# A nanobody against a cupin domain-containing protein

The nanobody covers a patch of the target, a cupin domain-containing protein, built mostly from β-strands. Hydrophobic side chains lie there among glutamates and a lysine.

Target sequence: MIKEAIVMIKTAKDLTVTTEDNARGEVKMHLHNLADFPGRNPKLRMFSNVKLKPGEEVEFHIHTGEFESYYIISGKGLYQDNEAFVEVEPGTVTFTPSGQGHGIKNIGDDILEFIALIVLD

Starting nanobody: QVQLVETGGGLVQAGGSLRLSCAASGRSISSYHIAWFRQAPGTEREFVALILNNGFTAYADSVKGRFVISRDNDKNMAYLQMNSLKSEDTAIYYCGAVRPVVGADLTPTSAYDYWGQGTQVTVSS

Predicted structure:
Amino acid sequence: MIKEAIVMIKTAKDLTVTTEDNARGEVKMHLHNLADFPGRNPKLRMFSNVKLKPGEEVEFHIHTGEFESYYIISGKGLYQDNEAFVEVEPGTVTFTPSGQGHGIKNIGDDILEFIALIVLD
Amino acid sequence: QVQLVETGGGLVQAGGSLRLSCAASGRSISSYHIAWFRQAPGTEREFVALILNNGFTAYADSVKGRFVISRDNDKNMAYLQMNSLKSEDTAIYYCGAVRPVVGADLTPTSAYDYWGQGTQVTVSS
């Protein structure tokens, strides 16, 4: 039987899942690509669900020619906003404009899960 | 109430090392974040290092790789190991304590409820 695909809707089973190493070569991120659709604006560089195991982190990094936002879904994180450090909880939104840096570490005992959005300038 | 007392300051030559201690009393620090700040004459008190109640650490860029914050909850102590000291590290060093507060910036002095009196560190060139 031919499976009929709904091109504009994907459920969890249809998402592309990748793992990425941190800067130290340790597998630290589990990403579900939320933006893999035909006709996506190429300025949408990332729209992903990101999962970090306890102690894993997205290391501090600077964005150039783009902004990044996180939306925290679950877990407990220590977020670095340039030189500031903030504990974050579910429902927290972050915004890092071009020229600024950020990072986040899972400081809890469970998965830290957040949406990451990157849009090119 | 938590009382904090810093010790271990002194005069040290550039390139040297010094270990500061923050002794707590009144309550166990096991449920508190502990941070070190410093203040040079004519400046505002600035963030140096943070150790969360669960042991995770963070550092100001100016001290990364040279300073190590630690804690010993059984002894009710926190420590700041300062290596490769520079004249720019000359300051009064303060320890501060706060219970975790989600969403609060942990780098300004206003984040901390309890403070010690400070200990002077002087780095000679």

Numbering runs sequentially along each chain and follows no antibody scheme. All structures and binding changes here are computed predictions, not experimental observations.

The patch centres on the target strand from A84 to E89, with K105 and I107 nearby. The nanobody's CDR3 loop lies along that strand, CDR2 reaches target I107, and H33 in CDR1 hydrogen-bonds to target E87. Framework residue F47 rests against target F85. Each variant is made from, and compared with, the best design so far, called the parent.

## 1. L106G

Predicted affinity after L106G stands far below the parent's. In CDR3, L106 makes a backbone-to-backbone hydrogen bond with target F85, but the variant cannot be placed reliably on the target. Glycine has the same backbone groups, so the loss probably reflects missing bulk or added flexibility. Leucine stays.

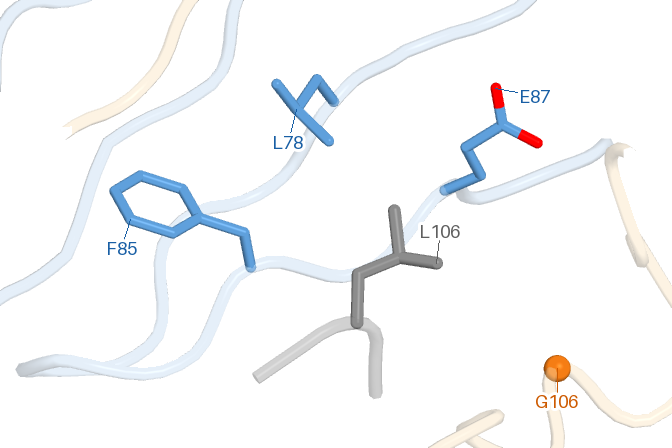
L106G overlaid on the parent's pose, with the old side chain gray, the new residue orange, and target L78, F85 and E87 blue. These views use one predicted model apiece and draw its polar contacts as dashes; the discussion ignores those that don't recur across predictions.

## 2. F56H and V101A

All told, the F56H and V101A variant is predicted to bind more strongly. In CDR2, F56 contacts target G55, K105 and I107, whereas the smaller, more polar histidine keeps only I107. CDR3 position 101 grazes target E87 before and after. These contacts do not explain the gain, and neither substitution can take sole credit. Both are carried forward.

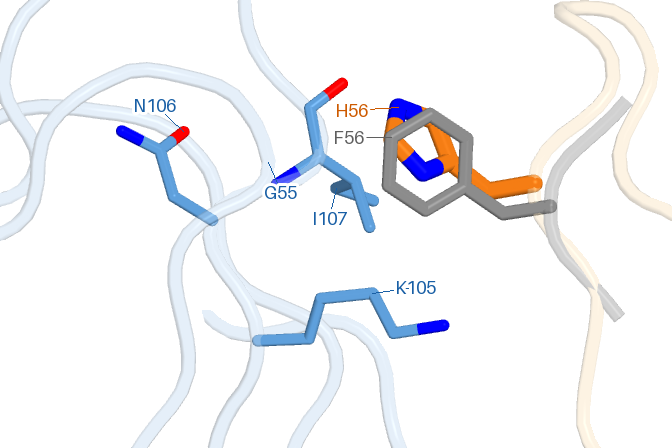
F56H with target G55, K105, N106 and I107.

## 3. S31G

The computed verdict on S31G is inconsequential. Neither serine nor glycine at this CDR1 position makes lasting contact with the target, which probably makes the hydroxyl dispensable. The parent is unchanged.

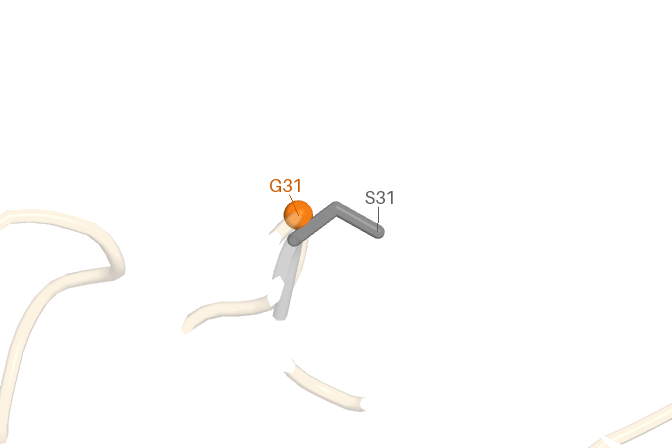
S31G, with no target residue near enough to draw.

## 4. Y59F and A101G

Modelled affinity after Y59F and A101G stands about level with the parent's. CDR2 position 59 brushes target F85 with or without its hydroxyl. In CDR3, G101 gains a backbone hydrogen bond to target E87, while D105 loses contact with target V86. The two effects may offset each other, and neither substitution is kept.

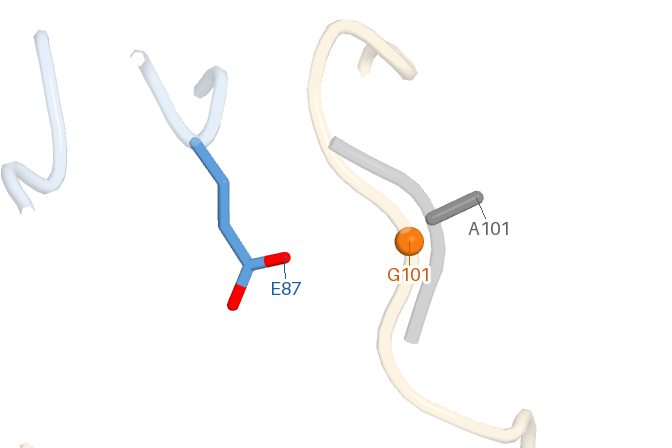
A101G with target E87.

## 5. L52I and T107L

The variant carrying L52I and T107L is expected to bind much more weakly. In the parent, L52 of CDR2 rests against target I107, while T107 of CDR3 contacts target A84 and hydrogen-bonds to the backbone of target F85. The variant has no dependable docking position. Altered branching at 52 or replacement of the small, polar threonine could be responsible. Both substitutions are dropped.

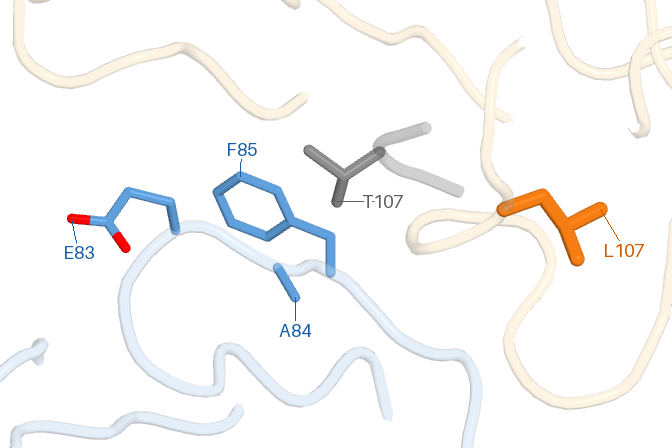
T107L overlaid on the parent's pose, with target E83, A84 and F85.

## 6. G103H

For G103H, the predicted verdict is strongly detrimental. The backbone of G103 in CDR3 pairs with that of target E87, and with histidine the binding geometry becomes uncertain. Glycine allows close approach and unusual backbone angles, either of which this pairing may need. Glycine stays.

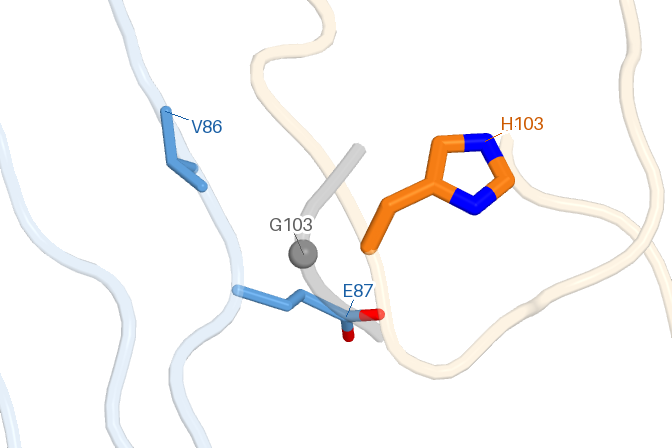
G103H overlaid on the parent's pose, with target V86 and E87.

## 7. P100A

Computed affinity after P100A falls far below the parent's. P100 only skims target E87, yet the alanine variant finds no convincing placement. Proline restricts its own backbone, so it may serve to hold CDR3 in shape. It is retained.

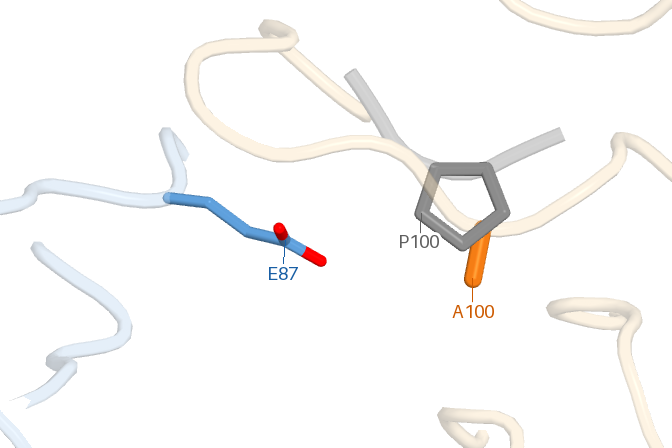
P100A with target E87.

## 8. A104L

Overall, the A104L variant is predicted to bind much as the parent does. Alanine and leucine at this CDR3 position both make only glancing contact with target F85, V86 and E87. The extra bulk seems to fit without adding useful packing, and it is not adopted.

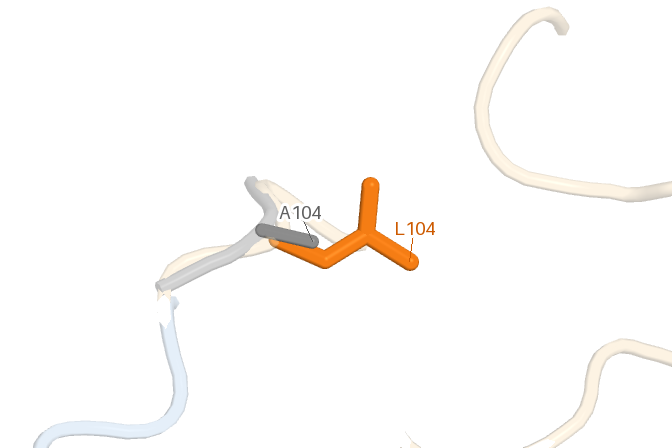
A104L, with no target residue within drawing range.

## 9. L106R

The modelled verdict on L106R is severely detrimental. The parent's backbone bond from L106 to target F85 gives way to an uncertain pose. Despite the target's nearby glutamates, a long, charged side chain apparently cannot replace a hydrophobic one here. The parent stands.

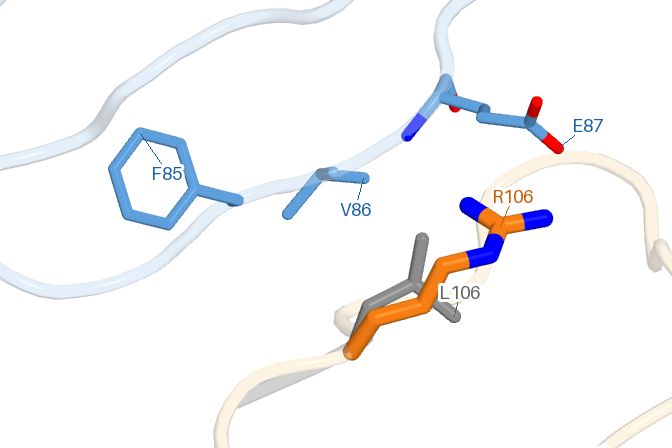
L106R overlaid on the parent's pose, with target F85, V86 and E87.

## 10. L106M

Predicted affinity after L106M stands above the parent's. Methionine preserves the backbone bond to target F85 and adds contact with target V86. Elsewhere in CDR3, V102 gains contact with target V88, D105 shifts from target V86 to A84, and T107 loses its hydrogen bond to target F85.

Unlike glycine or arginine, methionine keeps leucine's hydrophobic character, and its unbranched chain may let the loop settle more snugly. This variant becomes the parent.

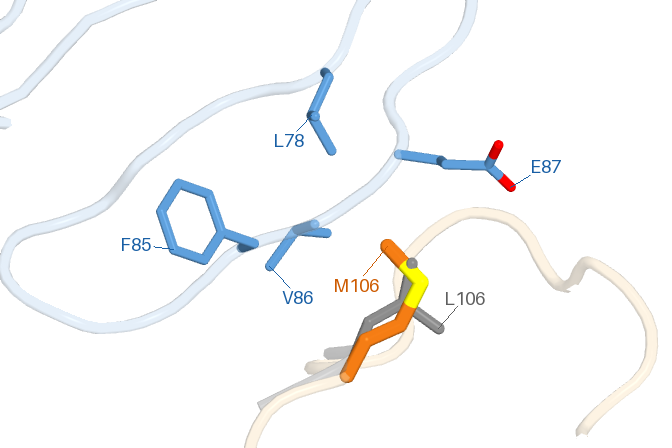
L106M with target L78, F85, V86 and E87.

## 11. D105P

On balance, the D105P variant is expected to bind about as well as the parent. In CDR3, aspartate lies against target A84, whereas proline meets target V86. This looks like an even trade and suggests that the charge is unnecessary. Aspartate remains.

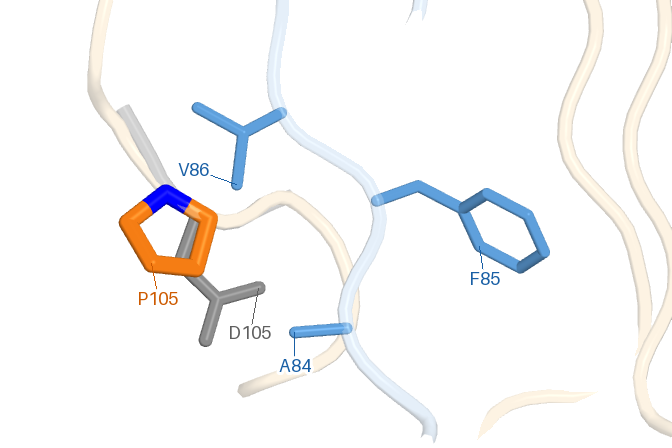
D105P with target A84, F85 and V86.

## 12. V102T

V102T is computed to be highly detrimental. V102 in CDR3 sits against target V88 and E89, and no trustworthy pose emerges with threonine. The two side chains are similar in shape, but threonine swaps a methyl for a hydroxyl, which may be costly to bury. Valine stays.

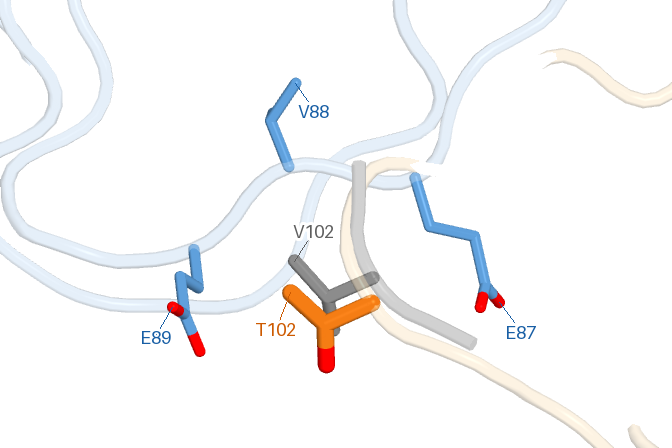
V102T overlaid on the parent's pose, with target E87, V88 and E89.

## 13. N54S and A58S

Expected affinity after N54S and A58S lies far below the parent's. In CDR2, N54 hydrogen-bonds to the backbone of target I107, and A58 rests on target F85. The variant's placement is unresolved. Serine may be too short at 54 or too polar at 58, but the effects cannot be separated. Neither is kept.

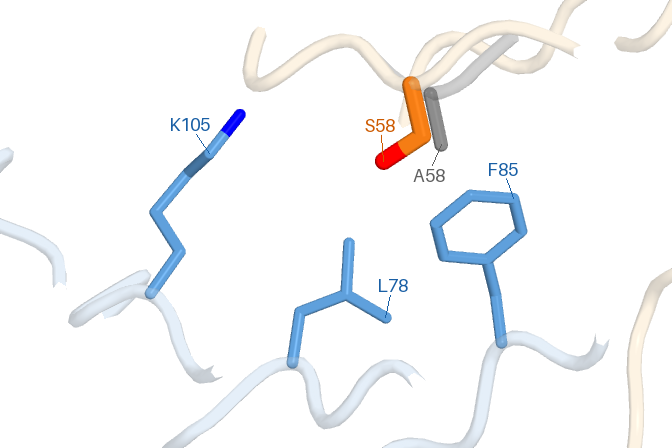
A58S with target L78, F85 and K105.

## 14. T57A and Y59N

Taken together, T57A and Y59N leave predicted binding about the same. CDR2 position 57 hydrogen-bonds to target K105 through its backbone, which alanine preserves. Position 59 remains marginal to target F85, consistent with its earlier tolerance of phenylalanine. The parent is unchanged.

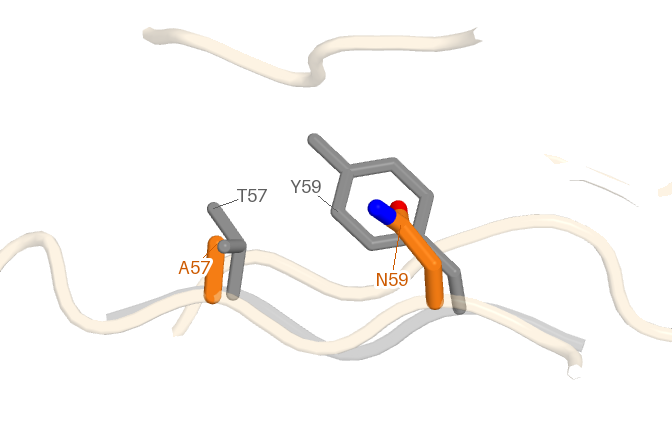
T57A and Y59N, with no target residue close enough to show.

## 15. V102P and T107G

The predicted verdict on V102P with T107G is strongly detrimental. P102 keeps contact with target E89 but loses V88, while G107 gives up target A84 and only grazes F85. Binder M106 also loses target V86. A new hydrogen bond from binder D105 to the backbone of target F85 apparently cannot repay the lost packing. Either substitution could be responsible, and both are dropped.

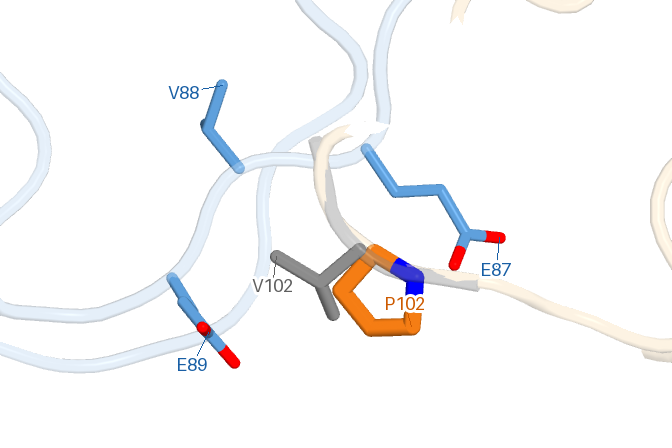
V102P with target E87, V88 and E89.

## 16. A104V

Modelled affinity after A104V rises above the parent's. Like alanine, valine makes only faint contact with target F85, V86 and E87, so the contacts leave the gain unexplained. Leucine made little difference in an earlier parent, so valine's β-branching, which favors an extended backbone, may matter more than bulk. The substitution is kept.

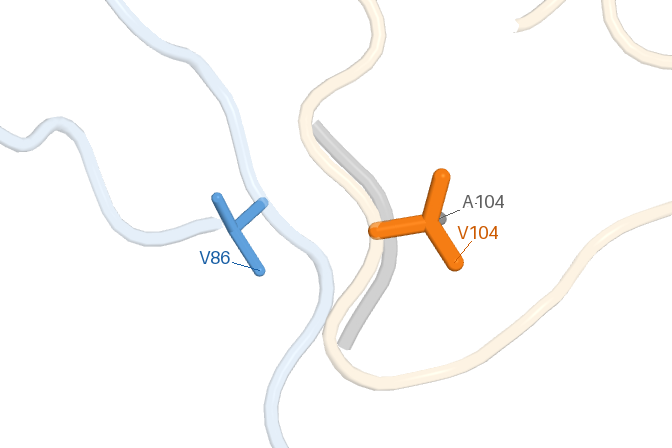
A104V with target V86.

## What this target wants from a binder

The best design combines F56H, V101A, A104V and L106M. It is predicted to bind far more strongly than the starting nanobody, with moderate confidence in the modelled interface.

Final nanobody: QVQLVETGGGLVQAGGSLRLSCAASGRSISSYHIAWFRQAPGTEREFVALILNNGHTAYADSVKGRFVISRDNDKNMAYLQMNSLKSEDTAIYYCGAVRPAVGVDMTPTSAYDYWGQGTQVTVSS

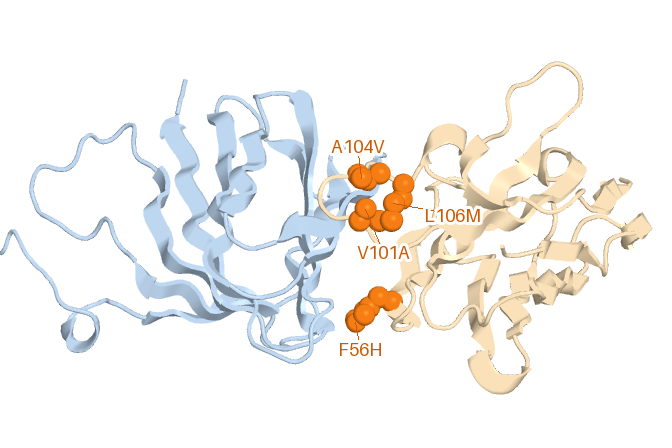
The final complex, with the target pale blue, the nanobody pale orange, and the substituted side chains as orange spheres.

The predictions favor a CDR3 whose backbone pairs with target E87 and F85 through binder positions 103 and 106. They prefer glycine at 103 and a hydrophobic chain at 106, with methionine ahead of leucine. Valine suits binder position 102, against target V88 and E89, while P100 and V104 may support the loop's shape.

Around that core, the favored binder keeps F47 and A58 against target F85, H33 bonded to target E87, and T107 against target A84. Its L52, N54 and H56 gather around target I107. These assignments are less certain, since the positions change only in paired substitutions or not at all.

Binder positions 31, 57, 59 and 105 tolerate the substitutions tried. The predictions argue against glycine or arginine at 106, histidine's bulk at 103, threonine's polarity at 102, and exchanging the rigid proline at 100 for alanine.